How does a small protein grip a run of loops where greasy side chains alternate with polar groups and exposed backbone? It has to cover the first while replacing the hydrogen bonds that water offers the second. That is the problem posed by this target, an unannotated protein from an Actinomycetes bacterium, or possibly one domain of it. All structures and binding outcomes here are computed predictions, not laboratory measurements.

The target sequence is: MIGAQFADANLSSSYFFMADLTGASLVRSNLSNANLQQTLLSGADLTGANLSGSYAYGSDLSAATLRSVNLANANMQNVNFSQADMTGANTSGAYFFGSTWMNTTCPNGVAISTECPV

The starting design, a 94-residue minibinder, is: SKLVFIMKFKSKEVMLEAFEKLEESIENDEEIKEFKPKIDYDPNNLIEIIVSPPEGMSEEEGHAVMINWMIDFLAENSDLSSQMTEFQVYPEDN

Predicted complex (target, then binder):
Amino acid sequence: MIGAQFADANLSSSYFFMADLTGASLVRSNLSNANLQQTLLSGADLTGANLSGSYAYGSDLSAATLRSVNLANANMQNVNFSQADMTGANTSGAYFFGSTWMNTTCPNGVAISTECPV
Amino acid sequence: SKLVFIMKFKSKEVMLEAFEKLEESIENDEEIKEFKPKIDYDPNNLIEIIVSPPEGMSEEEGHAVMINWMIDFLAENSDLSSQMTEFQVYPEDN
């Protein structure tokens, strides 16, 4: 299934509460300060995207590609990161309490099934 | 509260094509018409859509319906959405 195409788009501060972005291309998009609460992002490609300061509480990022994503100061609490690839992600100041880690590739490039060292 | 969509495109030609397809999609969707969508564009290749949840529907439910409708539209029209440079959606109180 081809998802929505947002590559290179400026989405900053947008309200995506409960949106279904499953499989979307968000490559190099700007999602800084966006409301991503309870957003479905399973299988989405966020390579190089900027999620700094975003609020993603309760979102589903399972199997998402998060390579080189900027998560600085993002609220990533209660997020499903199962099977996500976070290689090279910037997690400075981000909150991950309550998140699910199953077969996740951590920012350091190592796959684990426990909380990533961030 | 109302929900506002702002979409900017790479060119006037792409924006006008997207505008026409949005109008057609709204006209053919009786559920979306209940949101009383107001659609317009301007010389900066920008489309604005303003919608209001229908009476009896909560704001949260109405916002989710319209956001997901727009996401589906963009996925179905990937040739247009790939040429979009800005996409903003936000609730507007009042």

The binder meets the target mainly through its third helix and fourth strand. Every edit is in the binder, and each mutant is built on and compared with the reference, the best design so far.

Would Gln88→His likely compromise the binder's hold? On the fourth strand, Gln88 hydrogen-bonds to the target's Ser14 and the backbone of Asn10 and Ser12. Unlikely; the hold is predicted to tighten, and this mutant becomes the reference. Histidine keeps the Ser12 bond and lies against the target's Asn10 and Leu11, so its flat ring may cover enough surface to repay the lost bonds.

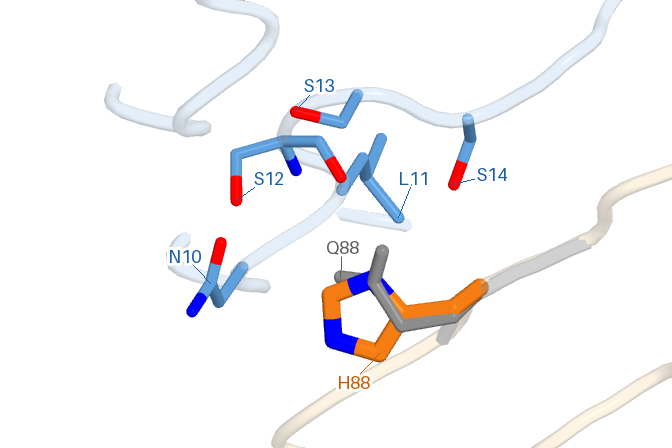
Gln88→His beside target residues Asn10 to Ser14, with the old side chain gray, the new one orange and the target's residues blue. In every panel, a dashed line is a polar contact in that particular model; the text follows the consensus of the predictions, so the two can differ.

How does Asn68→Gly + Met84→Phe change affinity? Asn68, on the third helix, bonds to the backbone of the target's Met18 and Asp20 and touches Ala19; Met84, in a loop, meets the target's Phe6. Predicted affinity falls sharply. Phe84 adds the target's Ala9, but Gly68 makes no lasting contact. Losing the asparagine's bonds is a plausible cause, though the edits are not separated.

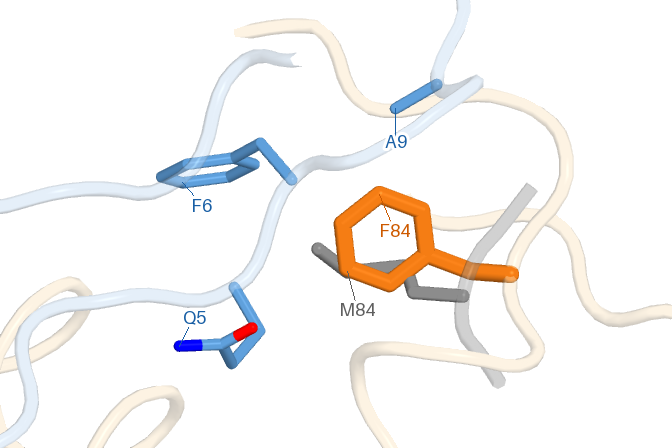
Met84→Phe near the target's Gln5, Phe6 and Ala9.

True or false: Ile67→Asn + Ser81→Ala strengthens binding? Ile67, on the third helix, rests against the target's Tyr15 and Ala19, while Ser81, on the fourth helix, grazes Gln5. False; predicted binding is far weaker, and the binder cannot be placed reliably. A polar amide may be a poor substitute in Ile67's greasy setting.

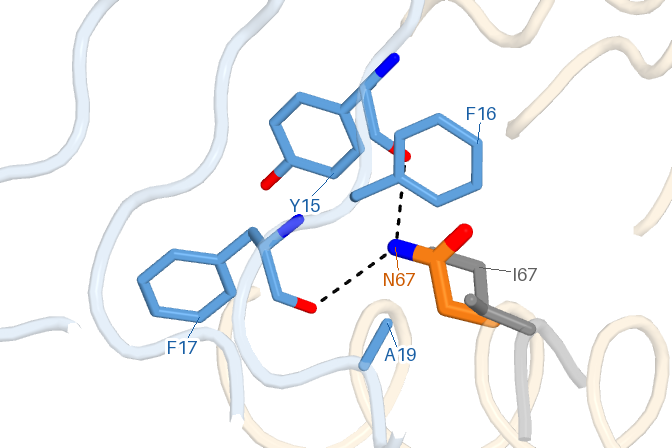
Ile67→Asn with the target's Tyr15, Phe16, Phe17 and Ala19.

Would Ser81→Arg + Glu86→Arg likely loosen the hold? Ser81 only brushes the target's Gln5, as Glu86 on the fourth strand does Asn10. Yes, the modelled hold loosens greatly. Arg81 bonds to the target's Gln5 backbone and reaches Phe6, while Arg86 stays peripheral. However, the binder's Met84 and Phe87 lose that phenylalanine, and Thr85 loses its backbone bond to the target's Asn10. The new contacts seem to displace more valuable ones.

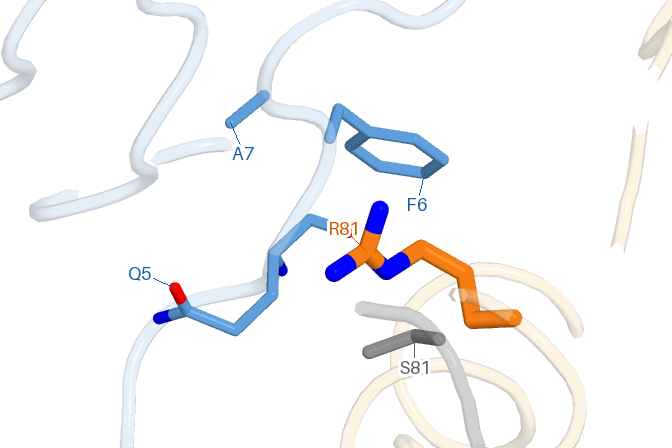
Ser81→Arg beside the target's Gln5, Phe6 and Ala7.

What does Asp40→Glu do to affinity? Asp40, on the second strand, has no persistent contact with the target. Predicted affinity is about the same, and the reference stays. Glutamate keeps the charge and likewise remains off the interface.

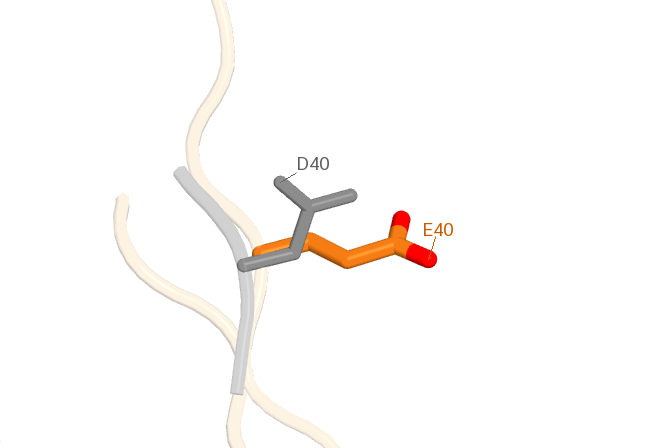
Asp40→Glu, with no target residue near enough to draw.

True or false: Glu60→Arg + His88→Asp improves binding? Glu60, on the third helix, lies against the target's Phe17 and Met18; His88 covers Asn10 and Leu11 and bonds to Ser12. False; computed binding is much weaker, with no dependable arrangement of the complex. Aspartate may be too short and too strongly hydrated to replace the ring, though the charge reversal at 60 could also be responsible.

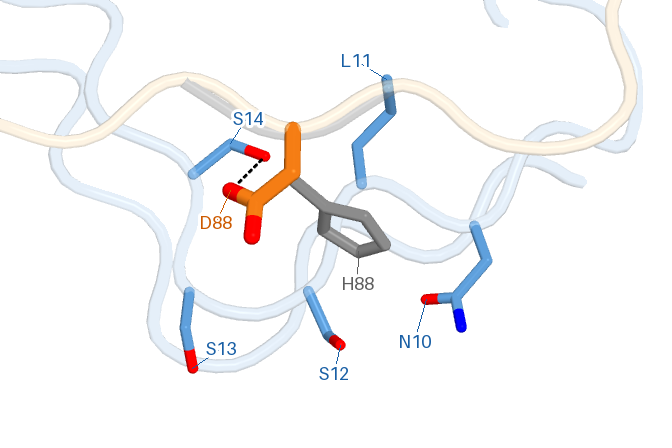
His88→Asp against target residues Asn10 to Ser14.

Would Ile71→Val + Val89→Tyr likely compromise the hold? Ile71, on the third helix, touches the target's Leu21. Val89, on the fourth strand, makes backbone bonds to the target's Ser14 and Tyr15 and leans on the latter. Yes, severely, in a prediction that settles on no trustworthy complex. Tyrosine may crowd the strand pairing, while valine offers less greasy surface at 71.

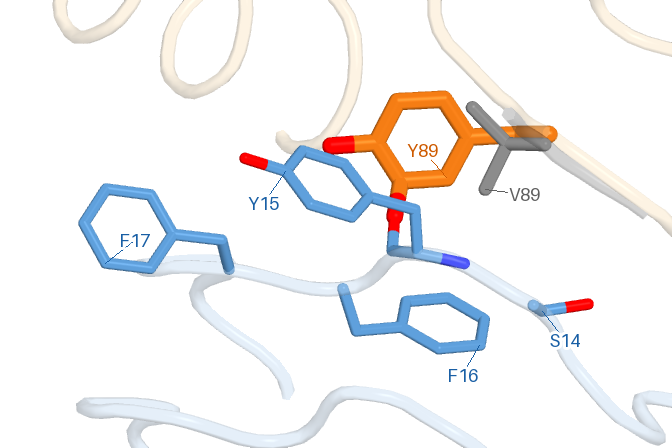
Val89→Tyr beside the target's Ser14, Tyr15, Phe16 and Phe17.

How does affinity respond to Glu60→Val + Asn68→Gln? Glu60 contacts the target's Phe17 and Met18, and Asn68 bonds to the Met18 and Asp20 backbone. Predicted affinity drops steeply. Val60 only skims the target's Phe17, and Gln68 holds Asp20 but loses Met18 and Ala19. Valine seems too short, and glutamine's extra carbon may misplace the amide.

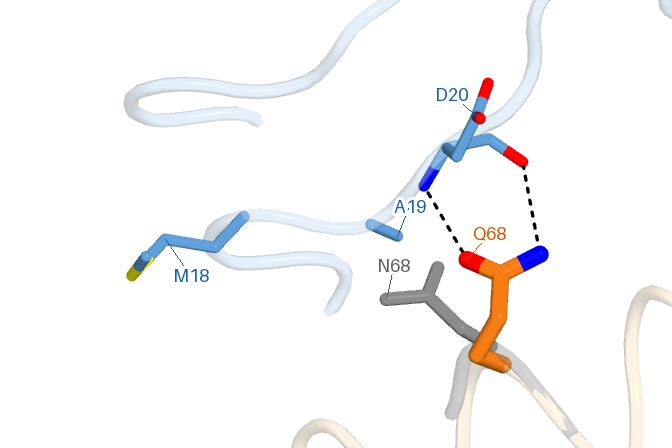
Asn68→Gln near the target's Met18, Ala19 and Asp20.

True or false: Ile71→Trp + Ser78→Tyr strengthens binding? Ile71 meets the target's Leu21, and Ser78, on the fourth helix, just reaches Gln5. False; binding is predicted to be far weaker, and the binder's position becomes uncertain. Either large ring could keep the helices from seating.

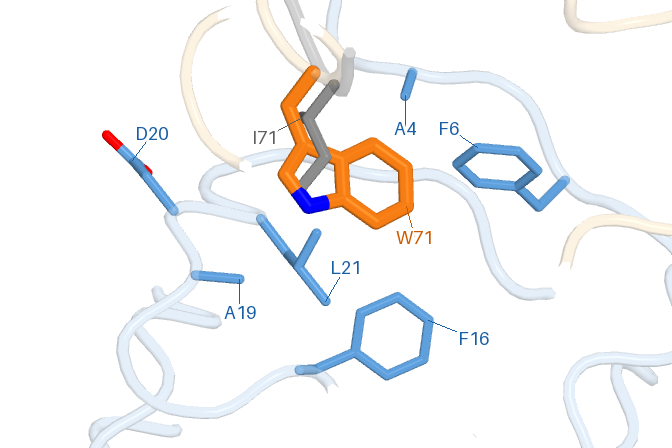
Ile71→Trp among the target's Phe6, Phe16, Ala19 and Leu21.

Would Ala64→Gly + Ser82→Ala likely weaken the grip? Ala64, on the third helix, brushes the target's Met18, and Ser82, on the fourth helix, brushes Gln5. Yes, the computed grip weakens greatly. Gly64 loses its light touch and Ala82 keeps its own, which hardly explains so large a fall. Glycine may destabilize the helix.

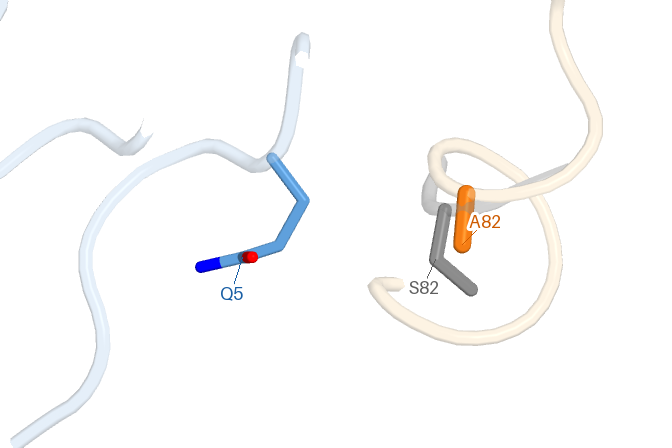
Ser82→Ala next to the target's Gln5.

How does Phe87→Leu + Val89→Ile change affinity? Phe87, on the fourth strand, sits among the target's Phe6, Leu11 and Phe16, with backbone bonds to Asn10 and Ser14; Val89 pairs with Ser14 and Tyr15. Predicted affinity rises, and both edits enter the reference. Leu87 preserves the old contacts, and Ile89 adds the target's Phe16. Shrinking one side chain while enlarging its neighbour may fit this greasy patch better.

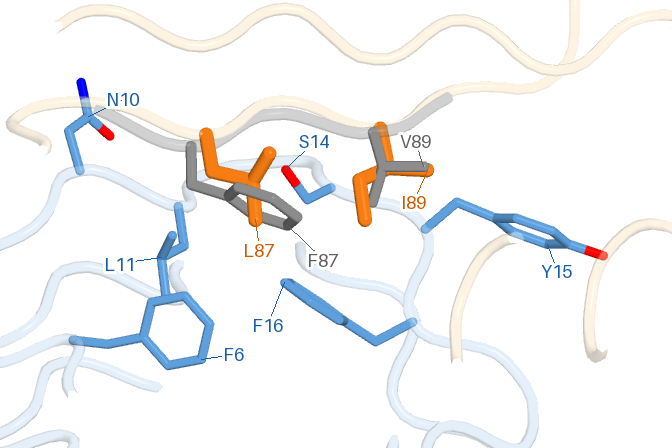
Phe87→Leu + Val89→Ile with the target's Phe6, Leu11, Tyr15 and Phe16.

True or false: Ile71→Met + Leu87→Tyr tightens binding? Ile71 touches the target's Leu21, and Leu87 touches Phe6, Leu11 and Phe16. False; modelled binding is much weaker. Tyr87 keeps those partners and Met71 extends to the target's Phe6 and Phe16, but the binder's Asn68 loses the target's Met18 and Ala19. Reaching into the same patch, the new side chains may push the helix aside.

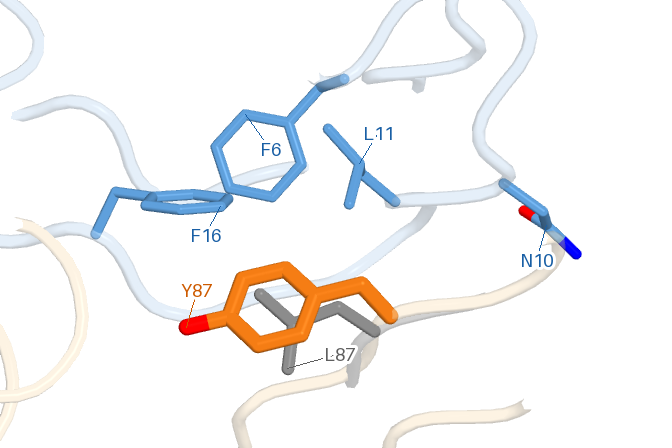
Leu87→Tyr amid the target's Phe6, Asn10, Leu11 and Phe16.

Would Ser82→Lys + Tyr90→Asn likely compromise the hold? Ser82 grazes the target's Gln5, and Tyr90, on the fourth strand, grazes Tyr15. Unlikely; the predicted hold tightens, and this mutant is the new reference. Lys82 lies against the target's Gln5 and Asn90 skims Ser13, although the binder's Leu87 loses the target's Phe16. Lysine's long chain may add useful cover, but neither edit can be credited alone.

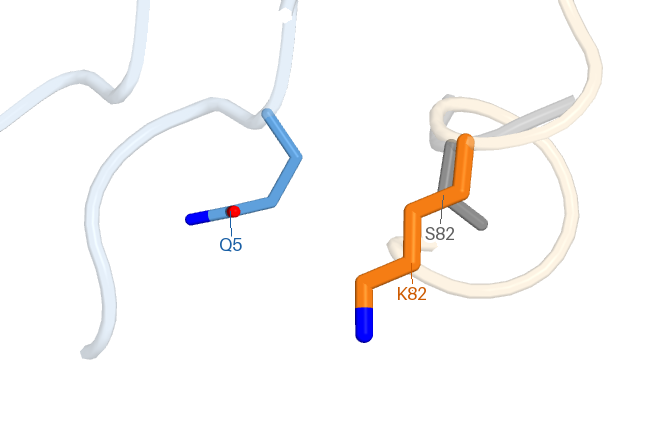
Ser82→Lys alongside the target's Gln5.

What does Leu87→Phe + Ile89→Leu do to affinity? Leu87 contacts the target's Phe6 and Leu11; Ile89 contacts Tyr15 and Phe16 and bonds to Ser14 and Tyr15. Predicted affinity falls a long way. Phe87 reaches the target's Phe16, but Leu89 retains only the backbone bond to Tyr15. Since Phe87 served in earlier references, suspicion falls on Leu89, which lacks the strand-favoring branch near the backbone that valine and isoleucine share.

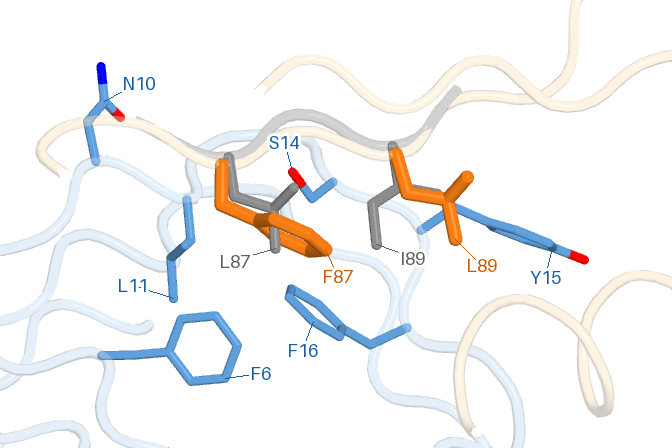
Leu87→Phe + Ile89→Leu with the target's Phe6, Leu11, Ser14, Tyr15 and Phe16.

True or false: Glu92→Met strengthens binding? Glu92, on the fourth strand, has no regular partner on the target. False; predicted binding is essentially unchanged, and the edit is not kept. Methionine finds no partner either, so its greasiness presumably goes unused.

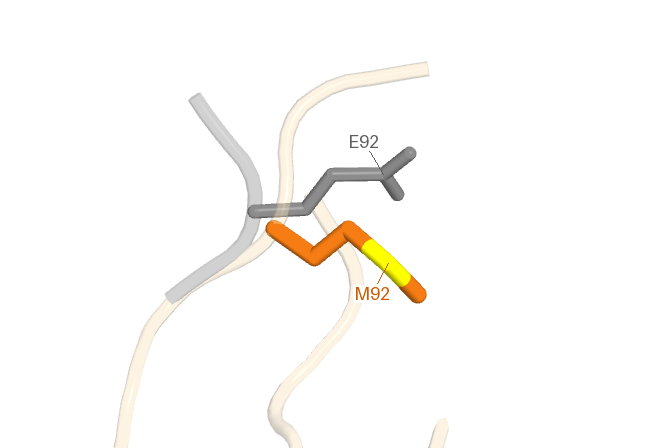
Glu92→Met, too far from the target for any of its residues to appear.

Would Asn68→Tyr + Ile71→Val likely loosen the hold? Asn68 bonds to the target's Met18 and Asp20 backbone, and Ile71 now touches Ala19 and Leu21. Yes, the modelled hold is far looser. Tyr68 merely brushes the target's Asp20, and Val71 keeps only Leu21. The lost amide bonds and reduced greasy contact probably both matter.

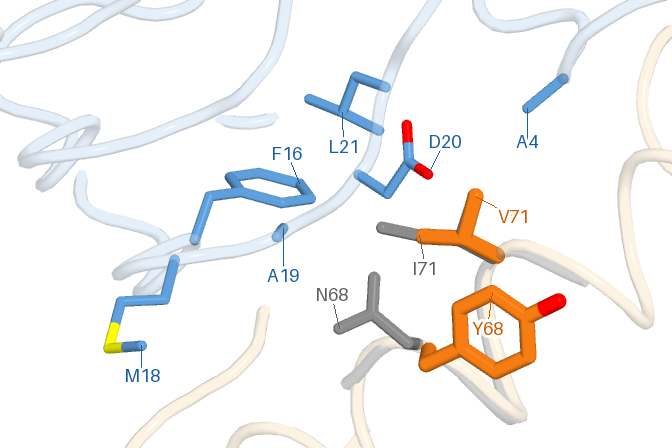
Asn68→Tyr + Ile71→Val near the target's Met18, Ala19, Asp20 and Leu21.

How does His63→Phe change affinity? His63, on the third helix, rests against the target's Tyr15. Predicted affinity rises, and the edit joins the reference. Phe63 keeps the same partner, and the binder's Ile89 gains side-chain contact with the target's Ser14. A nonpolar ring likely costs less to bury beside tyrosine than histidine does.

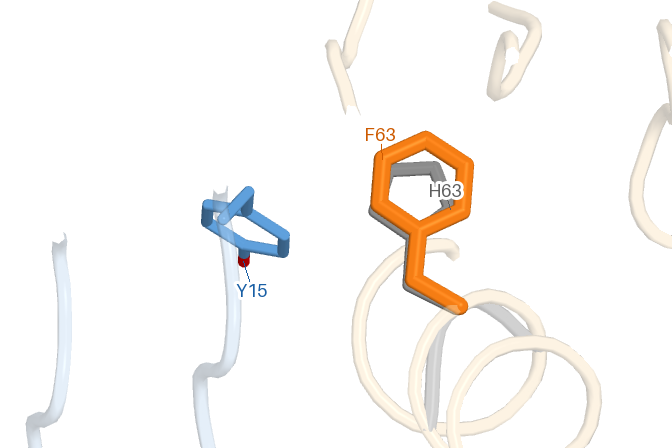
His63→Phe against the target's Tyr15.

True or false: Glu30→Asp + Glu76→Ser improves binding? These residues, on the second and third helices, make no lasting contact with the target. False; computed binding is about the same, so the reference stands. Both replacements are polar and stay clear of the target, probably leaving the interface undisturbed.

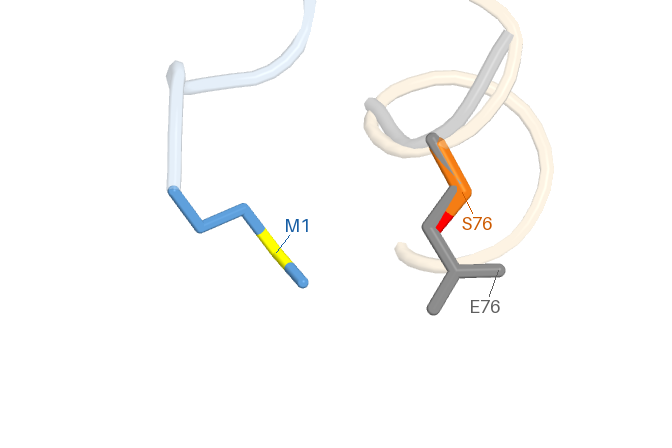
Glu76→Ser near the target's Met1.

Would Leu3→Lys likely compromise the hold? Leu3, on the first strand, lightly touches the target's Tyr15. Yes, the predicted hold is much weaker. Lys3 touches it just as lightly, and the binder's Ile89 loses side-chain contact with the target's Ser14. These small shifts explain little; a charge may be unwelcome beside the greasy groups around that tyrosine.

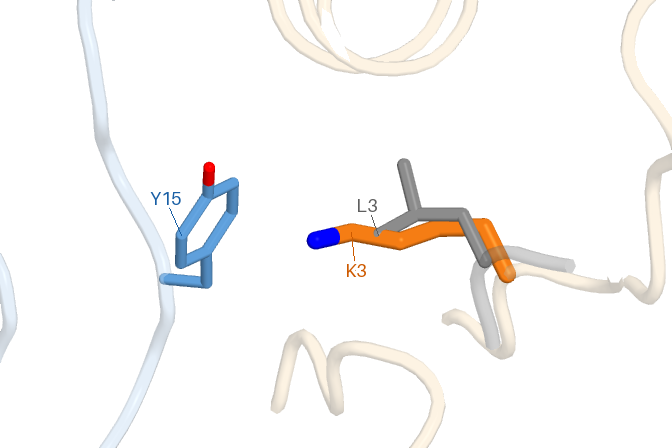
Leu3→Lys beside the target's Tyr15.

The best design overall carries His63→Phe + Ser82→Lys + Phe87→Leu + Gln88→His + Val89→Ile + Tyr90→Asn. It is predicted to bind far better than the start, with a confidently modelled interface.

Its sequence is: SKLVFIMKFKSKEVMLEAFEKLEESIENDEEIKEFKPKIDYDPNNLIEIIVSPPEGMSEEEGFAVMINWMIDFLAENSDLSKQMTELHINPEDN

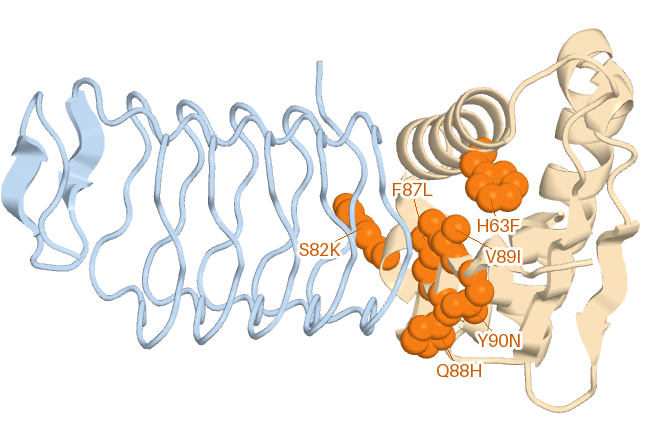
The final complex, with the target pale blue, the binder pale orange and the side chains that differ from the start as orange spheres.

What, then, does this target want from a binder? The predictions favor a strand whose backbone, at binder positions 85, 87 and 89, bonds to the target's Asn10, Ser14 and Tyr15. Along it they favor leucine at 87 together with isoleucine at 89, covering the target's Phe6, Leu11, Tyr15 and Phe16, and histidine at 88 over Asn10 and Ser12. On the third helix they favor phenylalanine at 63 and isoleucine at 67 against the target's Tyr15, isoleucine at 71 against Leu21, and asparagine's short amide at 68 for the Met18 and Asp20 backbone. The binder's Leu74 and Met84 also cover the target's Phe6, while Glu60 meets Phe17 and Lys82 meets Gln5.

The predictions count against a charge at binder position 3. Less certainly, since these edits came in pairs, they count against glycine in the third helix, replacing Asn68 or Ile71, a polar residue at 67, leucine or tyrosine at 89, and added bulk that gains contacts by dislodging established ones.